The target is dihydroneopterin aldolase from Halorubrum, possibly just one domain of it, with the sequence: MATDAQQACFEAGIKFGSLYHQFAGTPVSPSSTRSLEAAMAESIENQPFCESVTVAIRDDRVADAIDHENDYTELTGSLMDVEMRIEHEGVTVHTRMTMTDGYPLMEIVSIGDD

The starting antibody Fv, numbered sequentially along each chain, is: VH: DVQLQESGPSLVKPSQTLSLTCSVTGDSVTSNSWSWIRKFPGNRLEYMGYVYASGQTYYNPSLKSRISITRDTSKNQYYLDLNSVTTEDTATYYCANIYDDYWGQGTLVTVSA VL: DIVLTQSPATLSVTPGNSVSLSCRASQSVYIRVHWYQQKSHESPRLLIKYAKTRESGIPSRFSGSGSGTDFTLSINSVETEDFGMYFCQQDDESPLTFGGGTKLEIK

Here is the predicted structure of the unmutated complex.
């Protein structure tokens, strides 16, 4: 039988997979970063067990990724930081995605409230 | 560990160019964004500008054409040049990556006749 | 430019008591406010990013809250090493700007 903590971690994985695959490849420009952040967070927060989602697109990385042929780039994991809190049956899991050693690493930060 | 270290003159005369160097260890100057931030007497902090990983720059409009941020990839350094300084430019200057929270120790530059 | 107004300018507290520091933005900055600590003769150190996310290695007595224009840094049970300057900073709109700071000092 899965524990509530194990189930919460599983839900966090599903939410991260959903967020990443629904939005990776989306065109992003400096003028669209704020609206995209809000849309991504709201899309995932509307799902069961999701307590909160924070999406922060790195403006410096977006500006840097835009080449001289285009006024936009495609959203990737390298352009954003994500924080999620998932609650299942009283157990809260805090997860994040951030660039770690050149890879947008998705990880469990803590299980249970601090 | 990423470390930043400022170097340059502590005294500059009005109308001259203030030139500072930031030496970066533990990361490549081409792998991240690097900035200059200054703290005036009275604890007011001002973001001055960035050089991005690509080499593109962003400058605070308040500094207009007086500021230049450049880098030397072979030395793993980036630089601040601030032209036509006045006593109003007296401040502690920090090199930093504000997104990843890397800061140098700061260097006080006094602009005085 | 977005102006961040911090209050109070100086906050005197006896160790063990709890405090709250305020940062108010001149326009909505969503959740893009960050809190820094700067002790004498040291460089700034990030405490809280994106209004409420505690940076790695920061004690749990530090917490942040708010969105839009009103933000709060709370320190539960202040310790002697907590005295120093506290700045909020926004990165919602360029140029990046800092608040004027709150000095936390021993009562």
């Amino acid at each position: 039988m899965a524990t509530d903590a194990q189930q919460a971690c599983f839900e966090a994985g599903i939410k991260f997979g959903s967020l990443y695959h629904q939005f990776a490849g989306t065109p992003v420009s400096p003028s669209s970063t704020r609206s995209l952040e809000a849309a991504m967070a709201e899309s995932i927060e509307n799902q069961p067990f999701c307590e909160s989602v924070t999406v922060a697109i790195r403006d410096d990385r977006v500006a840097d990724a835009i080449d001289h042929e285009n006024d936009y780039t495609e959203l990737t994991g390298s352009l954003m930081d994500v924080e999620m809190r998932i609650e299942h049956e009283g157990v809260t899991v805090h997860t994040r995605m951030t660039m770690t050693d050149g890879y947008p690493l998705m990880e469990i930060v803590s299980i249970g409230d601090d | 560990d990423v470390q930043l270290q400022e170097s340059g003159p502590s005294l500059v005369k009005p109308s001259q160019t203030l030139s500072l160097t930031c030496s970066v260890t533990g990361d490549s100057v081409t792998s991240n964004s690097w900035s200059w931030i200054r703290k005036f007497p009275g604890n007011r902090l001002e973001y001055m500008g960035y050089v991005y990983a690509s080499g593109q720059t962003y400058y605070n409009p308040s500094l207009k054409s007086r500021i230049s941020i450049t880098r030397d990839t072979s030395k793993n350094q980036y630089y601040l040049d601030l032209n036509s300084v006045t006593t109003e430019d007296t401040a502690t200057y920090y090199c930093a990556n504000i997104y990843d929270d890397y800061w140098g120790q700061g260097t006080l530059v006094t602009v005085s006749a | 430019d977005i102006v961040l107004t911090q209050s109070p300018a100086t906050l005197s507290v006896t160790p063990g008591n709890s405090v709250s520091l305020s940062c108010r933005a001149s326009q909505s900055v969503y959740i893009r406010v960050h809190w820094y600590q700067q002790k004498s003769h040291e460089s700034p150190r990030l405490l809280i990013k994106y209004a409420k996310t505690r940076e790695s290695g920061i004690p749990s007595r530090f917490s942040g809250s708010g969105s839009g224009t009103d933000f709060t840094l709370s320190i539960n049970s202040v310790e002697t090493e907590d005295f120093g300057m506290y700045f909020c900073q926004q990165d919602d709109e360029s140029p990046l700007t800092f608040g004027g700071g709150t000095k936390l000092e021993i009562k």

Every structure here is modelled, and every verdict on binding comes from a prediction of the interface, not from a measurement.

The first candidate combines heavy Y99H with light R32S. Heavy Y99, in CDR-H3, packs against target R58 and D60, while light R32, in CDR-L1, forms a salt bridge with target E37 and hydrogen-bonds to the backbone of I57. For this binder, the pair is predicted to hinder binding severely, and no reliable pose emerges. Two sets of contacts are disturbed at once, so we cannot apportion the damage.

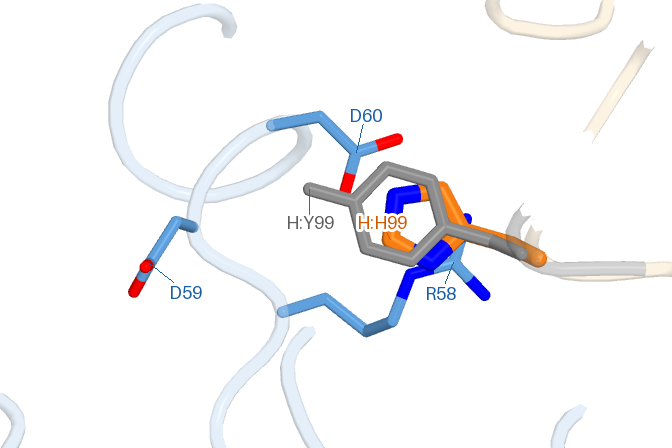
Heavy Y99H laid onto the earlier design's pose near target R58, D59 and D60, with the old side chain gray, the new one orange and target residues blue. The close-ups each come from a single predicted structure, whose polar contacts are dashed; the discussion ignores those that don't recur across predictions.

Next is heavy N32Y in CDR-H1, where the asparagine only grazes target R58. Predicted affinity comes out about flat, and the starting design remains the current lead. The tyrosine finds no lasting partner. Elsewhere, the heavy A53 backbone gains a hydrogen bond to target D64, while heavy S33 loses its bond to D60 and light D92 stops packing on R34, changes that may roughly cancel.

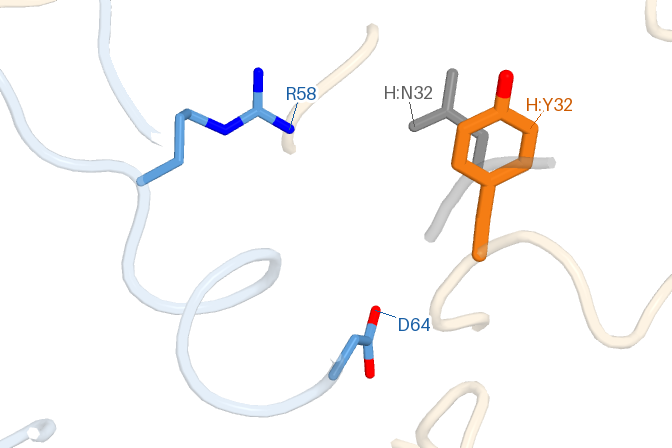
Heavy N32Y, shown with target R58 and D64.

Heavy Y52H alters a CDR-H2 tyrosine that lies against target D60, A63 and D64, along a helix. This variant's modelled grip is far looser than before, and it has no dependable placement on the target. Histidine is still aromatic, but its smaller, more polar ring probably cannot cover the same stretch of helix.

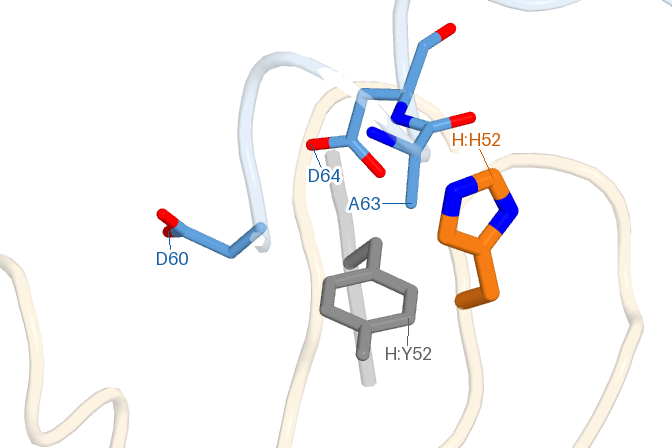
Heavy Y52H beside target D60, A63 and D64.

Heavy Y99T changes only the tyrosine that packs on target R58 and D60. Here the substitution lowers predicted binding sharply, leaving the pose uncertain. A broad ring can lie against an arginine and its neighbours in a way that a short, branched threonine presumably cannot.

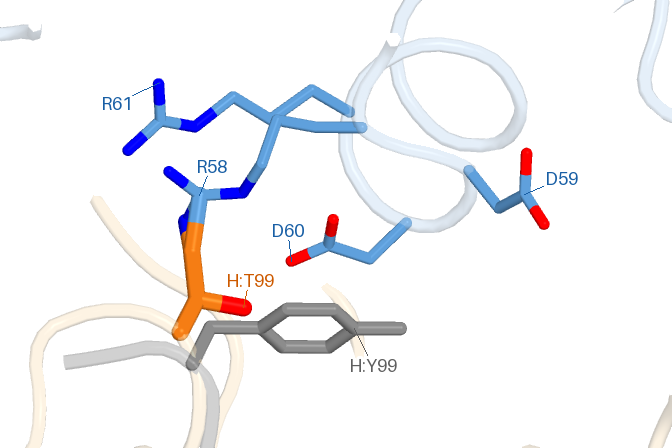
Heavy Y99T with target R58, D59, D60 and R61.

Heavy Y99G removes that side chain from target R58 and D60 altogether. It is predicted to hinder binding, plainly though less severely than threonine, and again no trustworthy pose results. Loss of the ring's packing fits both outcomes, but the contacts do not explain why glycine costs less.

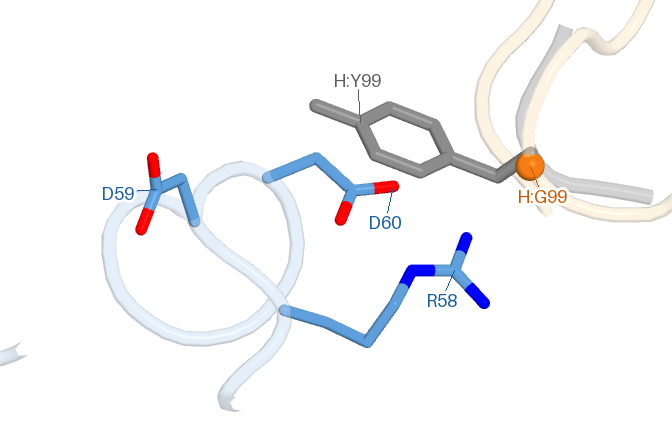
Heavy Y99G with target R58, D59 and D60.

In CDR-H2, heavy A53T enlarges an alanine that just brushes target D64. Computed affinity goes down, and the complex cannot be placed with confidence. A branched side chain may crowd the loop between heavy Y52 and S54, both of which engage D64.

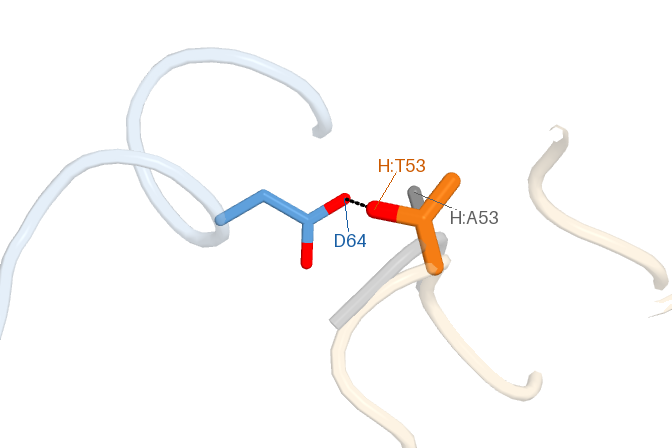
Heavy A53T next to target D64.

Light S28Y puts a large ring in place of a CDR-L1 serine with no regular target contact. The variant's predicted grip is looser than the current lead's, with no well-defined pose. There is no lost serine contact to blame, though the added bulk might disturb the loop or its approach to the target.

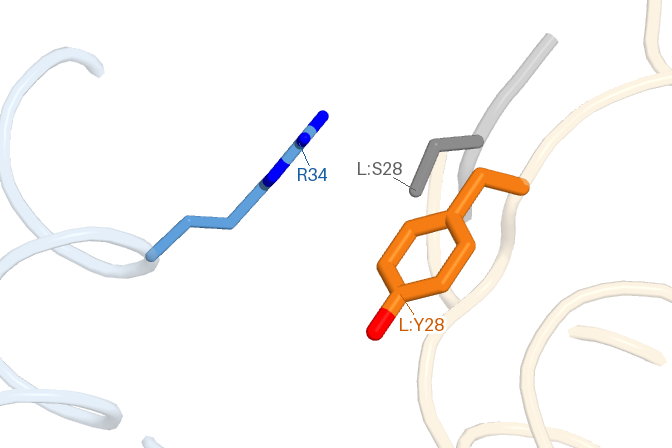
Light S28Y, shown with target R34.

Light Y50V shrinks a CDR-L2 tyrosine that rests on A56 in a target strand. Here the substitution keeps predicted binding about steady, and it is not carried forward. The valine packs on target T54 instead, and the heavy A53 backbone bond to D64 appears again. One modest contact along the strand seems able to stand in for another.

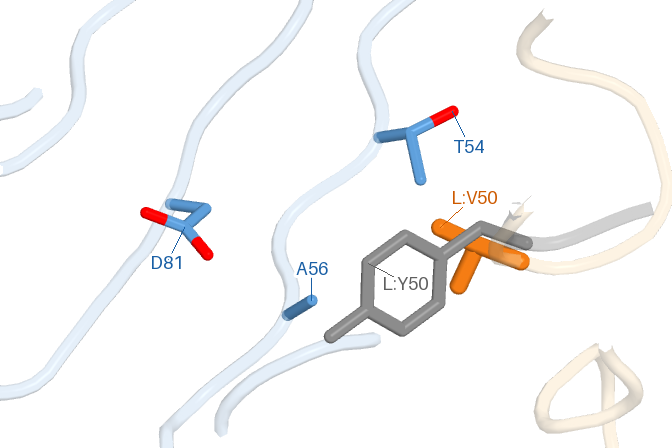
Light Y50V with target T54, A56 and D81.

Heavy S33Q lengthens a CDR-H1 serine that both packs against target D60 and hydrogen-bonds to it. For this binder, the change is predicted to hinder binding heavily, and no credible pose is found. Glutamine can donate hydrogen bonds too, so the likely trouble is fitting a longer side chain into a space suited to serine.

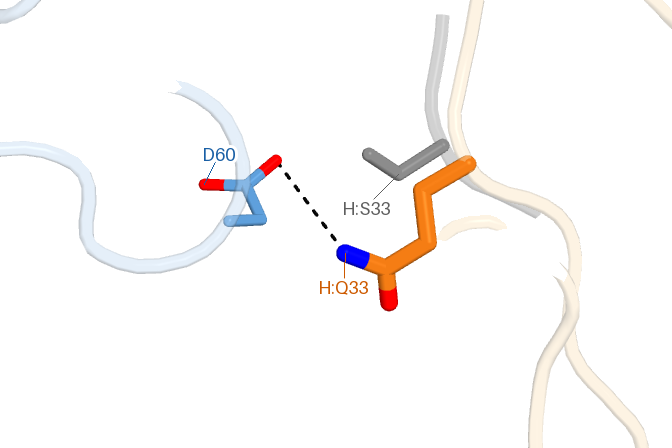
Heavy S33Q facing target D60.

Light I31K places a positive charge in CDR-L1, where the isoleucine makes only glancing contact with target T54. Predicted affinity rises sharply, and this candidate becomes the current lead. The lysine has no consistent partner in this model, and the gains show up on the heavy chain: N32 hydrogen-bonds to target R58, the A53 backbone bonds to D64, and S54 packs on D64. A lysine may suit this acidic target better than an underused hydrophobic group, but its own contacts do not explain the jump.

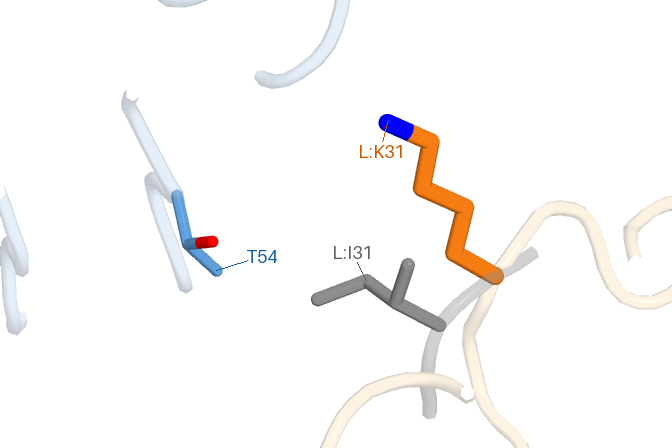
Light I31K near target T54.

On that background, light Y30F is paired with light R32S. In the current lead, light Y30 packs on target R34. Light R32 also packs on R34, despite their like charges, while keeping its salt bridge to E37 and its bond to the I57 backbone. The variant's modelled grip is much looser than before.

The phenylalanine still packs on target R34 and the serine hydrogen-bonds to it, but the links to E37 and I57 are gone. Light K49 also loses a salt bridge to target E83, and heavy S54 its packing on D64. Heavy Q56 trades the target A63 backbone for that of D64, and new salt bridges join heavy D100 to R58 and light D91 to R34, evidently without compensating. Losing the arginine is the likelier cause, although neither substitution is tested alone.

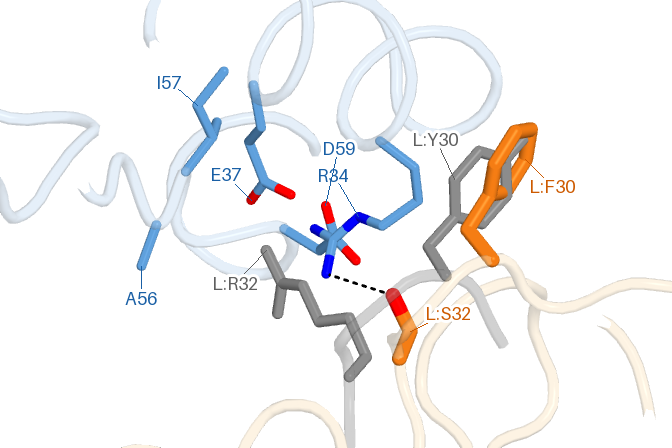
Light Y30F and R32S among target R34, E37, A56, I57 and D59.

Heavy Y99D brings a carboxylate to the site where the ring packs on target R58 and D60. Here the substitution lowers predicted binding steeply, and the pose becomes unreliable. Aspartate could in principle pair with R58, but it gives up the ring's surface and may be repelled by target D59 and D60.

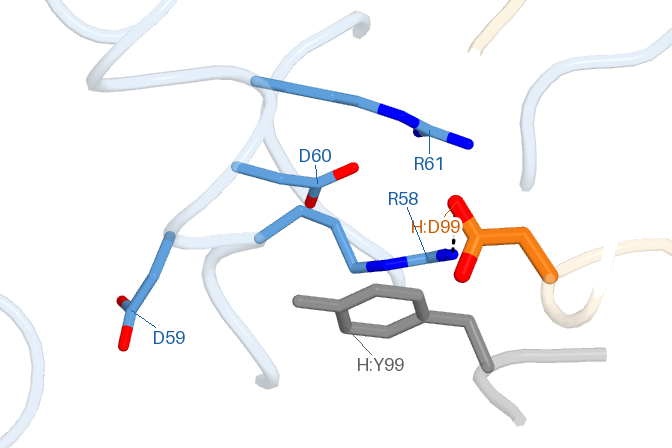
Heavy Y99D with target R58, D59, D60 and R61.

Light T53V swaps a hydroxyl for a methyl in CDR-L2, at a threonine that now only skims target T54. For this binder, it is predicted to help binding, and the candidate takes over as the current lead. The valine packs on target E83, and light S56 gains a hydrogen bond to R96. A nonpolar group of the same shape plausibly sits better against the aliphatic part of the glutamate.

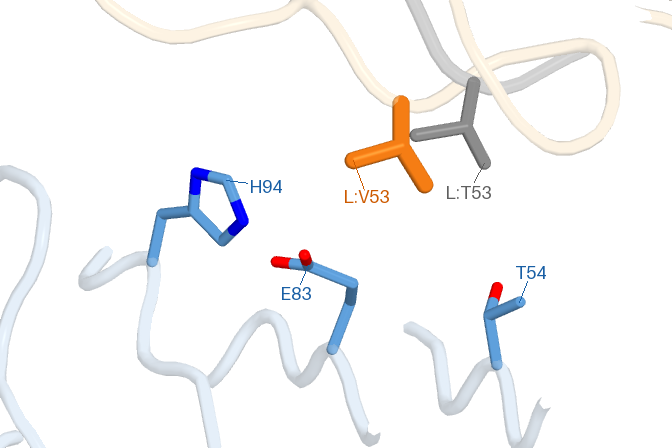
Light T53V with target T54, E83 and H94.

Heavy Q56N shortens a CDR-H2 glutamine that hydrogen-bonds to target D64 and to the backbone of A63. Computed affinity drops. The asparagine hardly reaches D64 and heavy S54 stops packing there, although heavy D100 picks up a salt bridge to target R58. The amide is the same, so the missing methylene, and with it the reach, is the probable cause.

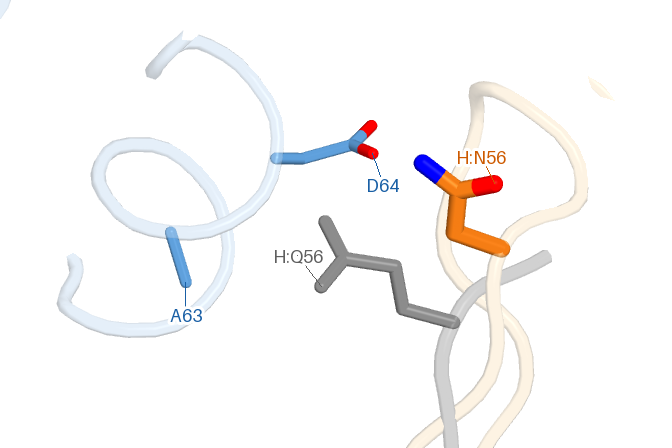
Heavy Q56N beside target A63 and D64.

Heavy Y99R comes together with light K52R. The tyrosine packs on target R58 and D60, whereas the CDR-L2 lysine has no stable target contact. The variant's predicted grip is far looser than before, and no convincing pose forms. The two cannot be separated, but the other results at heavy 99 point to the missing ring, perhaps compounded by placing an arginine beside target R58.

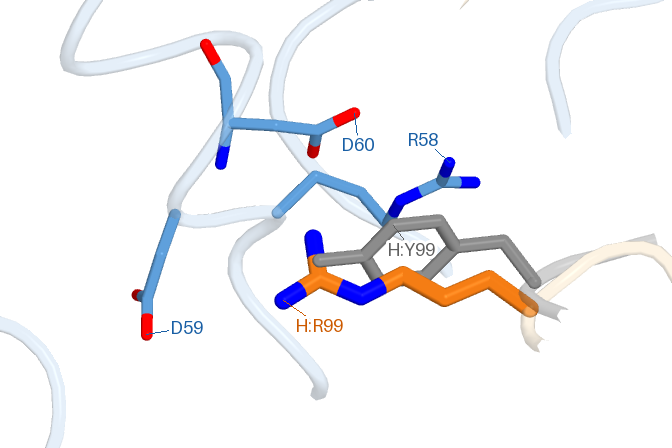
Heavy Y99R with target R58, D59 and D60.

Light D92S and light L96W both lie in CDR-L3. The aspartate holds target R34 through a salt bridge and a backbone hydrogen bond, while the leucine has no persistent contact with the target. Here the pair raises predicted binding and becomes the current lead.

The serine keeps only the backbone bond, and the tryptophan makes no steady target contact. Hydrogen bonds are also lost from heavy N32 to target R58, from light S56 to R96, and from the light D91 backbone to R34, so the contacts do not account for the gain. Less negative charge facing an acidic target could help, as could firmer packing within the Fv, but neither substitution can be credited alone.

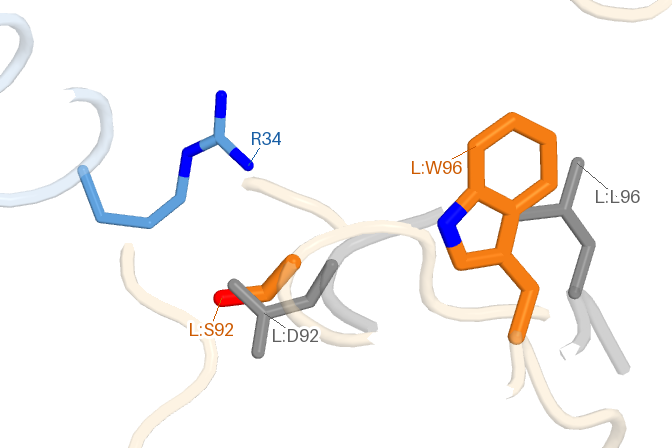
Light D92S and L96W, shown with target R34.

Light S94E adds a negative charge at a CDR-L3 serine that does not regularly touch the target. It is predicted to be about binding-neutral, so the current lead stands. The glutamate finds no partner either, and is probably too far away for its charge to matter.

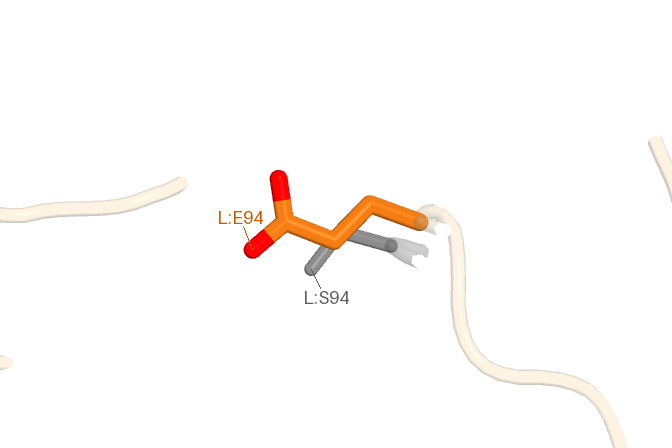
Light S94E, with no target residue close enough to draw.

Light A51G removes a methyl group from a CDR-L2 residue that likewise has no steady target contact. Predicted affinity stays about level, and the substitution is not kept. The glycine also stays clear of the target, and any added flexibility seems to matter little.

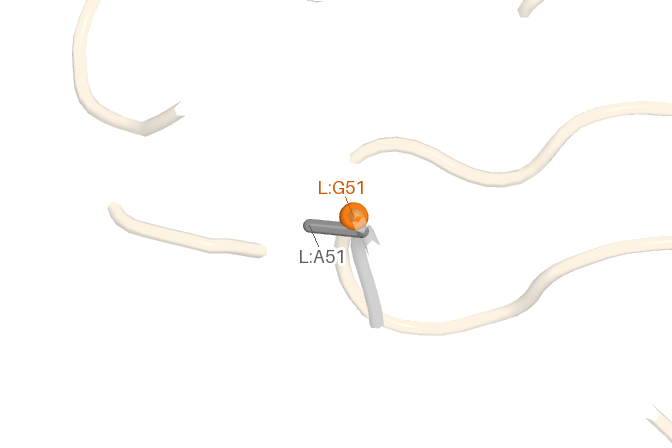
Light A51G, with no target residue within drawing range.

The best design overall carries light I31K, T53V, D92S and L96W with an unchanged heavy chain, and is predicted to bind far better than the start. In its confidently modelled interface, light K31 now forms a salt bridge with target E45 and hydrogen-bonds to the backbone of target V53, which may help explain the lysine's benefit. Its sequence is: VH: DVQLQESGPSLVKPSQTLSLTCSVTGDSVTSNSWSWIRKFPGNRLEYMGYVYASGQTYYNPSLKSRISITRDTSKNQYYLDLNSVTTEDTATYYCANIYDDYWGQGTLVTVSA VL: DIVLTQSPATLSVTPGNSVSLSCRASQSVYKRVHWYQQKSHESPRLLIKYAKVRESGIPSRFSGSGSGTDFTLSINSVETEDFGMYFCQQDSESPWTFGGGTKLEIK

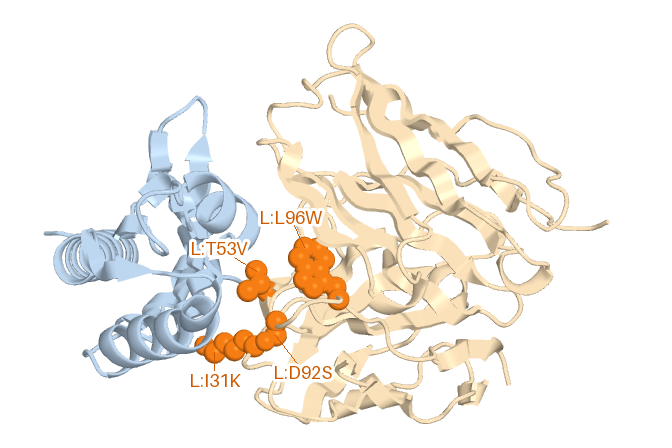
The whole final complex, with the target pale blue, the binder pale orange and side chains that differ from the start as orange spheres.

Around target R58, D60, A63 and D64, the predictions favor aromatic packing and polar side chains of just the right length. That means tyrosines at heavy 52 and 99, a small serine at heavy 33 to bond with D60, a compact alanine at heavy 53, and heavy S54 and the longer Q56 to hydrogen-bond with D64.

On the light chain they favor positive residues facing target acids: K31 toward E45 and, less directly tested, R32 toward E37 and K49 toward E83. A small nonpolar residue suits light 53, against target E83. Light Y30 packs on target R34, and the salt bridge from light 92 to that arginine is dispensable, at least alongside light W96. Light 50 tolerates valine, and light 51 and 94 accept the changes tried without benefit.

The predictions argue against replacing the tyrosine at heavy 52 or 99, enlarging heavy 33, heavy 53 or light 28, shortening heavy 56, and probably giving up light R32.